# Designing a minibinder for a DUF1330 protein

The target is a DUF1330 domain-containing protein from Alphaproteobacteria, possibly one domain of the full protein.

Target sequence: MFQMLTCFNLKRGVGLEEFGAALESFISHLRETGLALGGSGVKRRCVETHLDTDRERGHEFFFVMDFRDKAQSDAAFDYLKARTPEGFRRHRAVFSRVRDQVFICWQDA

Its site brings together helices (Phe77 to Ser96), strands (Met4 and Phe103) and loops (including Lys11 and Arg99 to Gln101). The binder has 65 residues, with three helices and a C-terminal tail.

Starting binder: SPSPADDAFFRELLEMIREAMSGGPDSRRSKRAAKELIRRYPDRLTDKQRDQLEFLLDFVLYDDD

Predicted starting complex, target first:
């Protein structure tokens, strides 16, 4: 499995429900086209726990994309680079609403 | 191996992209400047560096139109 974490903040004025719907539409599109296994949906950082020890990251929100392997993730990005209307519209809906994006990818050791 | 000046050039571009991603008052200018520098001096970057910069600039930063 290959997974991609997106760390981000919402742009000013963007509602969480609005963003959550856009993200779900994007995840569903990639899943239905065979370009992802799925994703986590939007997650909010929980700072009210001693388990959150990071003092460096200024991100409030996160989501994880799940890919079968690196090859599927490469295919997904090739698809998005091609700007096919259905993919481009949904990707833009997500990433036009965020700022401070950081991406971290991992796979089985 | 890339020269120290080319390493600094890549790090400068990453910082401009961070500014572009911040949504601050200079974000559009920083995005445009980074794209222009990559276009003018592609040989100062490795293929991997160019791919990473283009991913950040072309996939995750949309024009506000």
């Amino acid at each position: 499995m290959f997974q991609m974490l997106t760390c981000f903040n919402l742009k000013r004025g963007v509602g969480l429900e609005e963003f959550g719907a856009a993200l779900e539409s994007f995840i569903s599109h990639l899943r239905e086209t065979g370009l992802a296994l799925g994703g986590s949906g939007v997650k909010r950082r929980c700072v009210e726990t001693h388990l959150d020890t990071d003092r460096e990251r200024g991100h409030e929100f996160f989501f994880v994309m799940d890919f079968r392997d690196k090859a599927q993730s490469d295919a997904a990005f090739d698809y998005l680079k091609a700007r096919t209307p259905e993919g481009f519209r949904r990707h833009r809906a997500v990433f036009s609403r965020v700022r401070d994006q950081v991406f971290i990818c991992w796979q089985d050791a | 191996s890339p020269s120290p000046a080319d390493d600094a050039f890549f790090r400068e571009l990453l910082e401009m992209i961070r500014e572009a991603m911040s949504g601050g008052p200079d974000s559009r200018r920083s995005k445009r400047a980074a794209k222009e520098l990559i276009r003018r001096y592609p040989d100062r970057l490795t293929d991997k560096q160019r791919d990473q910069l283009e991913f950040l600039l072309d996939f995750v930063l949309y024009d506000d139109d």

All structures and binding effects here are computed rather than measured, so they may be mistaken. Each candidate makes replacements in the current lead, initially the starting binder, and is compared with it.

## The helices and their neighbors

What does F55L do? In helix 3, the binder's Phe55 rests against the target's Phe77 and Phe103.

Prediction: The replacement is computed to be unfavorable. Leu55 keeps Phe77 but loses Phe103, probably because it is too small to span both rings.

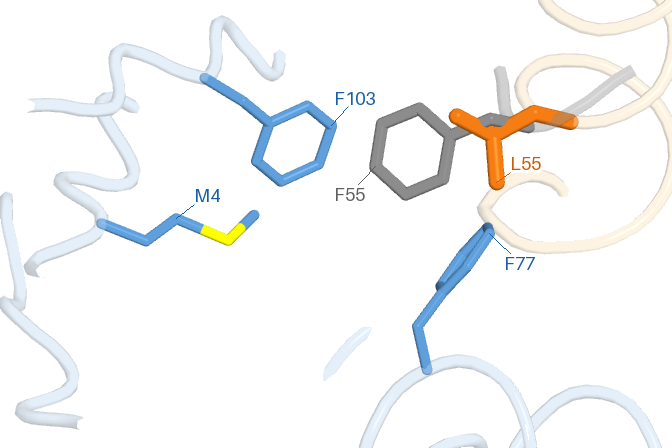
F55L near the target's Met4, Phe77 and Phe103, with the old side chain gray, the new one orange and target residues blue. Dashes in these pictures mark polar contacts in a single prediction; the discussion ignores those that don't recur across predictions.

How does Q52T+D63Q fare? Neither binder residue, Gln52 in helix 3 or Asp63 in the tail, has a steady target contact.

Prediction: The pair is predicted to impair binding. Thr52 meets the target's Phe77 and hydrogen-bonds to Lys81, while Gln63 bonds to Gln101. However, the binder shifts, separating its Met21 from the target's Asp100 and Gln101, and its Phe55 from Phe103. These losses may outweigh the gains.

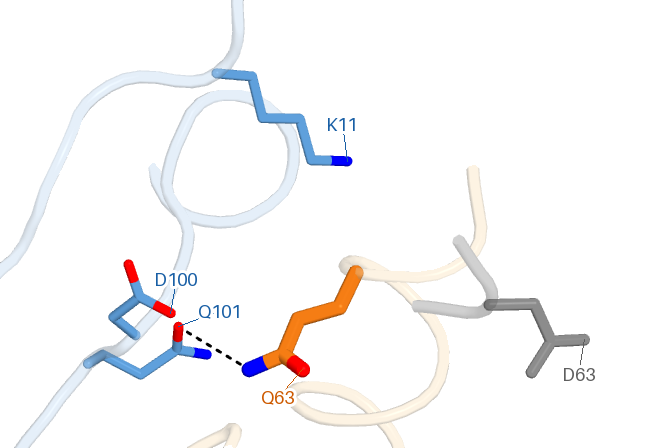
D63Q near the target's Lys11, Asp100 and Gln101, with the old binder laid onto the new pose.

What follows from R11E+S22P in helix 1? The binder's Arg11 has no steady partner, and its Ser22 only grazes the target's Arg99 and Asp100.

Prediction: The effect is computed to be strongly unfavorable, with no reliable placement of the binder. Proline may distort the backbone beside Met21, though the charge reversal could also contribute.

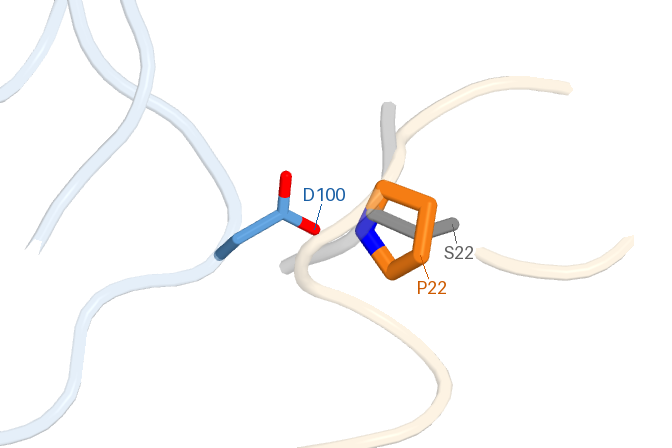
S22P beside the target's Asp100.

## The tail

How does Y62W compare? The binder's Tyr62 lies against the target's Phe88, His91, Arg92, Phe95 and Ser96, and hydrogen-bonds to His91.

Prediction: Tryptophan is predicted to improve binding, and this candidate becomes the current lead. Trp62 gives up His91, keeps the other neighbors and adds a backbone hydrogen bond to the target's Lys11. Its broader ring may cover this partly aromatic surface better. Elsewhere, the binder's Asp51 gains a salt bridge to the target's Lys81, and Phe55 trades Phe103 for Leu80 and Lys81.

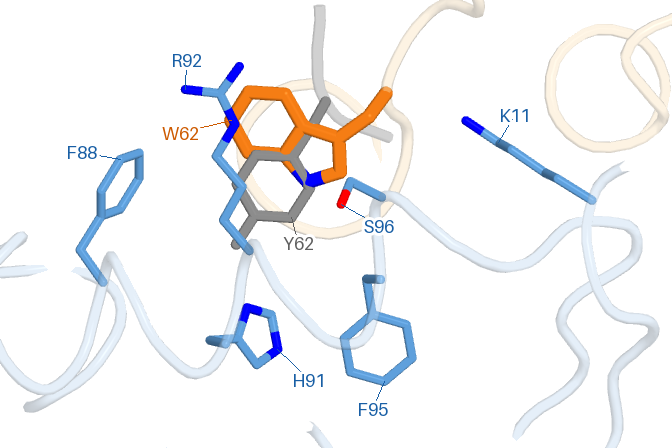
Y62W among the target's Lys11, Phe88, His91, Arg92, Phe95 and Ser96.

## Helix 1 and the Asp100 loop

What happens with M21L? The binder's Met21 forms a backbone-to-backbone hydrogen bond with the target's Asp100 and leans on Gln101.

Prediction: Leucine is predicted to impair binding severely, and no dependable pose emerges. It has the same backbone groups, so its branched shape may be what fails where flexible methionine fits.

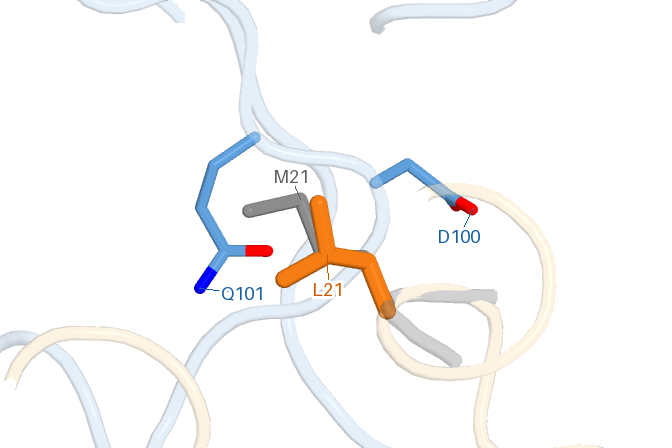
M21L beside the target's Asp100 and Gln101.

What about S22A alone? The binder's Ser22 makes only glancing contact with the target's Arg99 and Asp100.

Prediction: Computed binding is essentially unchanged, and the current lead stays. Ala22 makes a backbone hydrogen bond to Arg99, and the serine hydroxyl appears dispensable.

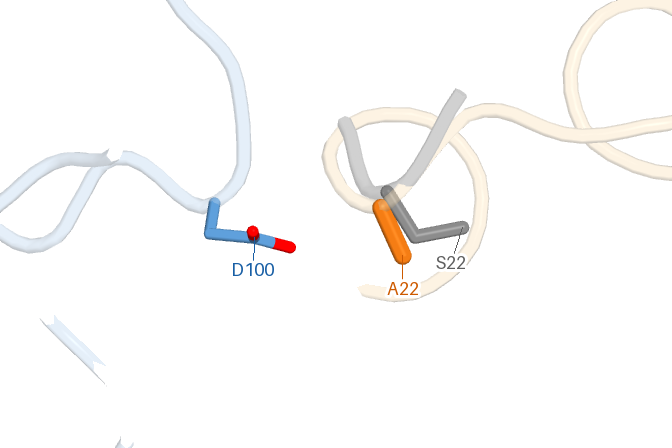
S22A beside the target's Asp100.

## Helix 3

What does L56F bring? The binder's Leu56 sits against the target's Phe103.

Prediction: The change is computed to be highly unfavorable, leaving the binder's position uncertain. A rigid ring may need more room than this spot offers.

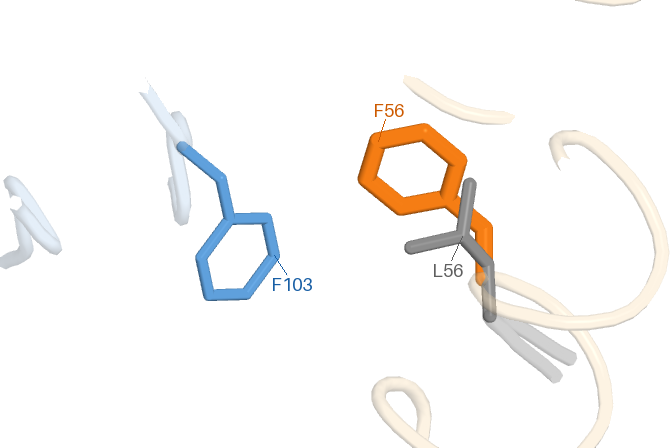
L56F next to the target's Phe103.

How does D51V fare? The binder's Asp51 forms a salt bridge with the target's Lys81.

Prediction: Valine is predicted to impair binding greatly, with no convincing pose. It cannot pair with lysine, but its hydrophobic, beta-branched side chain may also suit this helical position poorly.

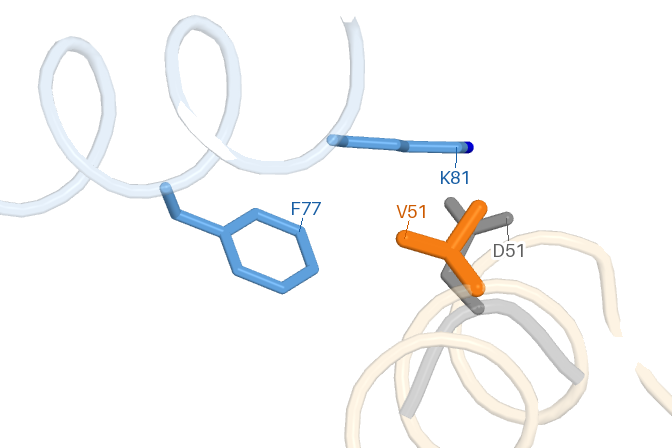
D51V near the target's Phe77 and Lys81.

What comes of D51S+F59M? The binder's Asp51 pairs with the target's Lys81. Its Phe59 touches the target's Leu80, Lys81, Arg83 and Phe88, with a backbone hydrogen bond to His91.

Prediction: The pair is predicted to improve binding greatly and becomes the current lead. The binder shifts, and Met59 settles against the target's His91, Phe95 and Phe103, with a backbone hydrogen bond to Gln101. Ser51 has no steady contact, but the binder's Glu54 takes over Lys81, so Asp51 is not indispensable. Phe55 gains the target's Met4, while the binder's Lys31 comes near the like-charged Arg83. Flexible methionine may seat better among the rings, although neither replacement can be credited separately.

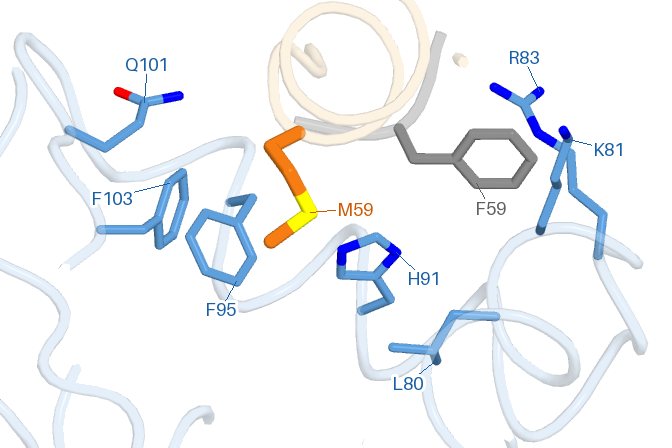
F59M amid the target's Leu80, Lys81, Arg83, His91, Phe95, Gln101 and Phe103.

## The tail tip and helix contacts

What does D65Y do? The binder's terminal Asp65 makes a backbone hydrogen bond with the target's Arg92.

Prediction: Tyrosine is computed to be very unfavorable. It merely brushes the target's Lys11, and the pose shifts, taking the binder's Phe55 off Met4 and Phe103. A small acidic residue may suit these basic surroundings better.

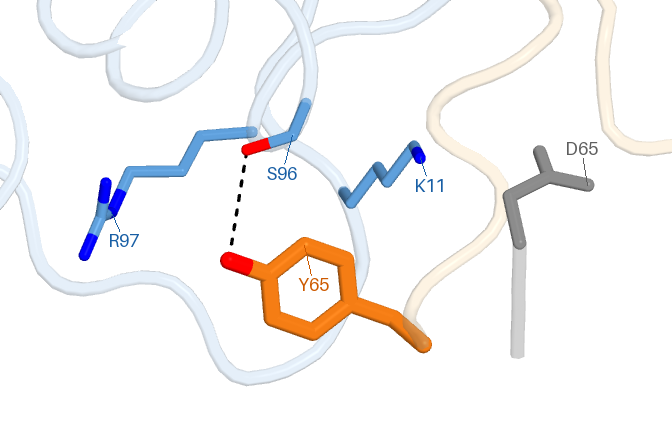
D65Y near the target's Lys11, Ser96 and Arg97, with the old binder laid onto the new pose.

How does M21L behave in this lead? The binder's Met21 still bonds to the backbone of the target's Asp100 and touches Gln101.

Prediction: It is again predicted to impair binding sharply, with no trustworthy pose. The apparent preference for methionine's shape holds in both leads.

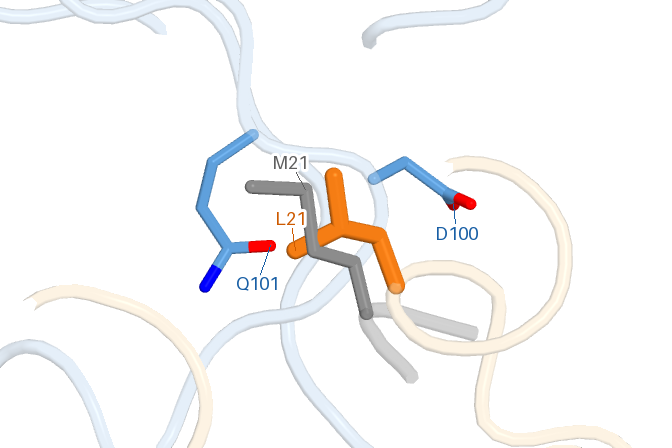
M21L with the target's Asp100 and Gln101.

What results from F55L+D63Q? The binder's Phe55 now contacts the target's Met4, Phe77 and Phe103, and its Asp63 hydrogen-bonds to Ser96.

Prediction: Together they are computed to be strongly unfavorable. In a shifted pose, Leu55 touches the target's Phe77 and His91, while Gln63 bonds to Lys11 and Gln101. Backbone bonds from the binder's Met59 to Gln101 and Leu61 to Lys11 disappear. Losing Phe103 echoes F55L alone, though either replacement may contribute.

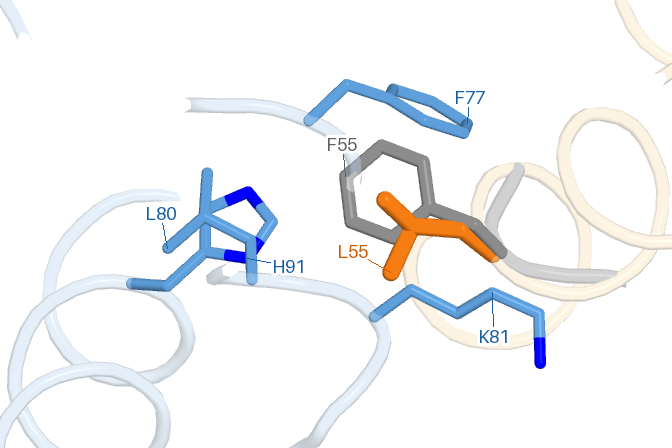
F55L near the target's Phe77, Leu80, Lys81 and His91, with the old binder laid onto the new pose.

## The tail and other loop contacts

What does the reversal W62Y do? In this lead, the binder's Trp62 only lightly touches the target's Lys11, Arg92 and Ser96.

Prediction: Restoring tyrosine is predicted to impair binding. Tyr62 contacts the target's Arg92, Phe95 and Ser96 and makes a backbone bond to Lys11, but the binder moves and its Met59 loses Phe95 and Gln101. Tryptophan may help indirectly, by positioning the tail.

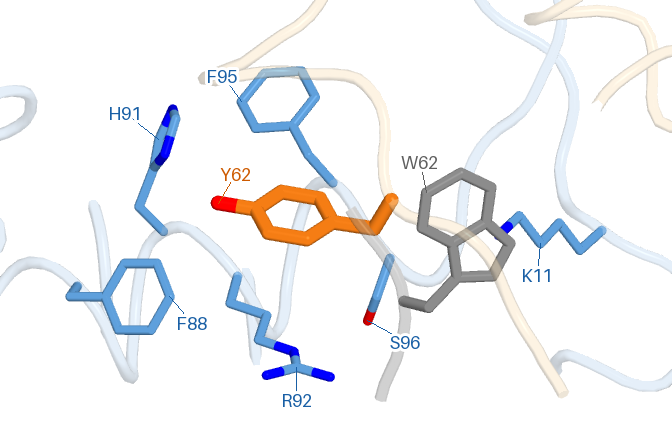
W62Y among the target's Lys11, Phe88, His91, Arg92, Phe95 and Ser96.

How does Y41H+D63Q compare? The binder's Tyr41, in a loop, has no steady target contact, and its Asp63 bonds to the target's Ser96.

Prediction: This candidate is computed to be unfavorable. His41 also lacks a steady partner, whereas Gln63 touches Ser96 and hydrogen-bonds with the target's Lys11, Phe95, Val98, Arg99 and Gln101. The pose shifts, costing the binder's Glu54 its bridge to Lys81 and Phe55 its Met4 contact. The added bonds apparently fail to compensate, though the replacements' effects cannot be separated.

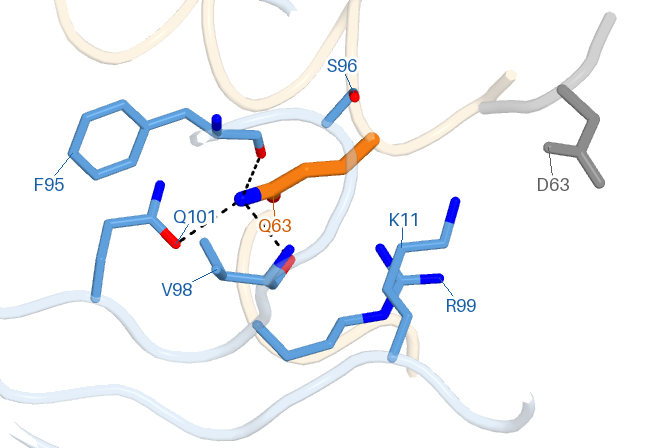
D63Q near the target's Lys11, Phe95, Ser96, Val98, Arg99 and Gln101, with the old binder laid onto the new pose.

What happens with S22W+D65E? The binder's Ser22 skims the target's Arg99 and Asp100, and Asp65 has its backbone bond to Arg92.

Prediction: A large impairment of binding is predicted, with no settled pose. Glutamate preserves the charge, so crowding by tryptophan is plausible, but neither is tested alone.

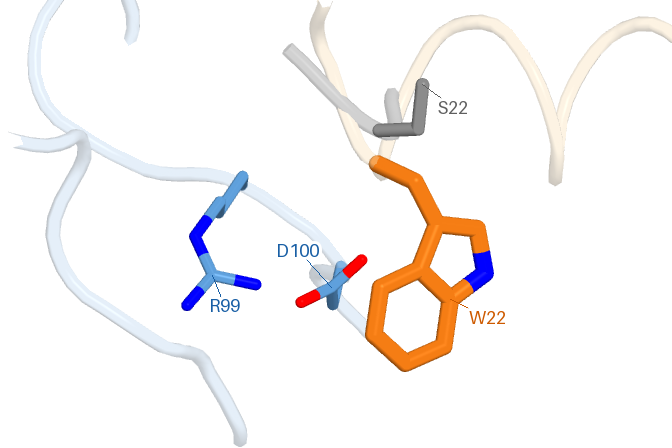
S22W near the target's Arg99 and Asp100, with the candidate laid onto the earlier design's pose.

What about D63N+D65I? These binder aspartates bond to the target's Ser96 and, through the backbone, Arg92.

Prediction: The combination is computed to be highly unfavorable and yields no reliable complex. Removing both charges may weaken attraction to the target's Lys11 and Arg92.

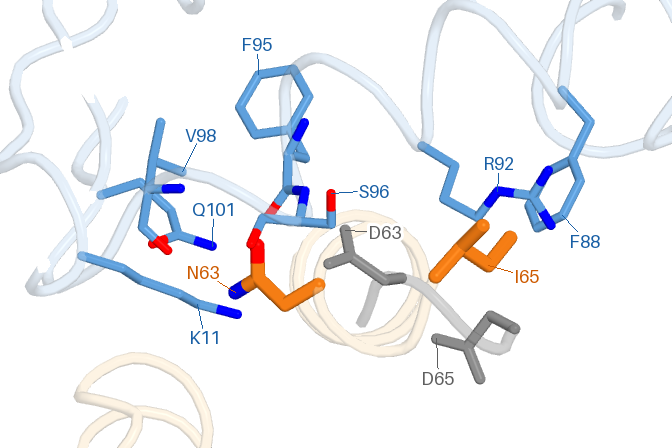
D63N+D65I near the target's Lys11, Arg92, Ser96 and Gln101, with the candidate laid onto the earlier design's pose.

How does M21E+D65T fare? The binder's Met21 holds the target's Asp100 and Gln101, while Asp65 bonds to Arg92.

Prediction: Binding is predicted to be much impaired, and the pose is unresolved. Glu21 could repel Asp100, and Thr65 removes a tail charge; either might matter.

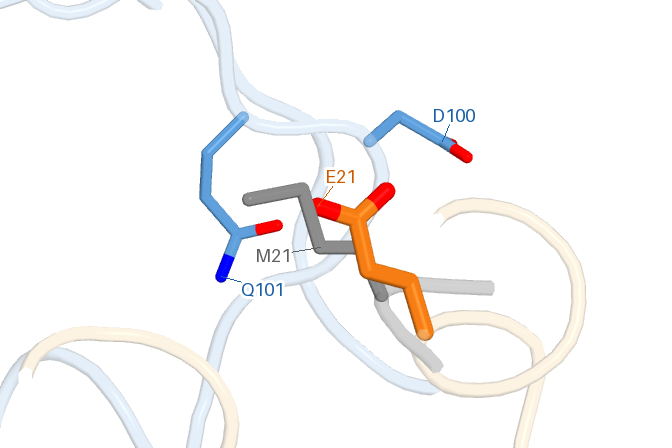
M21E beside the target's Asp100 and Gln101.

What follows from W62H+D65W? The binder's Trp62 grazes the target's Lys11, Arg92 and Ser96, and Asp65 bonds to Arg92.

Prediction: The pair is computed to be very unfavorable, with no credible placement. A smaller ring at 62 and a bulky, uncharged tip could each unsettle the tail.

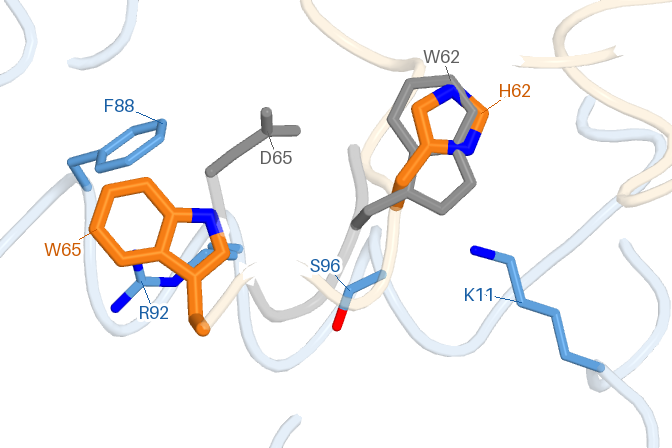
W62H+D65W near the target's Lys11, Phe88, Arg92 and Ser96, with the candidate laid onto the earlier design's pose.

## What the target wants

The best design carries D51S+F59M+Y62W. It is predicted to bind far better than the starting binder, and its interface is modelled with confidence.

Final binder: SPSPADDAFFRELLEMIREAMSGGPDSRRSKRAAKELIRRYPDRLTDKQRSQLEFLLDMVLWDDD

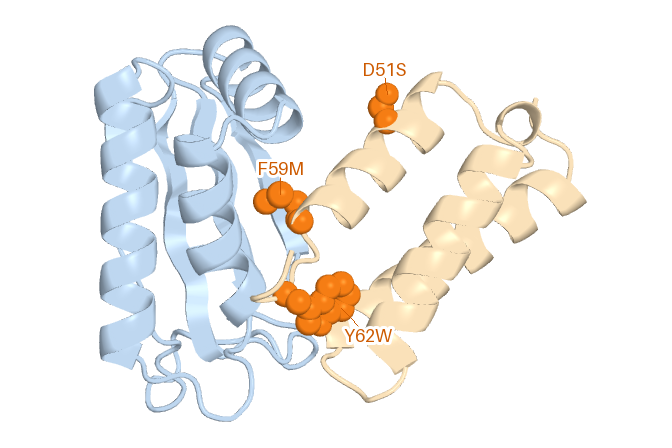
The whole final complex, with the target pale blue, the binder pale orange and side chains that differ from the start as orange spheres.

The predictions favor a hydrophobic face on binder helix 3: aromatic Phe55 across the target's Met4, Phe77 and Phe103, compact Leu56 against Phe103, and flexible Met59, introduced together with Ser51, among His91, Phe95 and Phe103. At the edges, the binder's Glu54 pairs with the target's Lys81, and unbranched Met21 lies against the Asp100 loop, beside a small serine or alanine at 22.

In the binder's tail, Leu61 covers the target's Phe88, His91, Arg92 and Phe95 and makes a backbone bond to Lys11. The predictions favor tryptophan over tyrosine at 62, and keeping aspartates at 63 and 65, although most evidence for those aspartates comes from paired replacements.

They argue against leucine at binder positions 21 or 55, phenylalanine at 56, valine at 51 and tyrosine at 65, and against gaining hydrogen bonds at the cost of the contacts that seat the helices.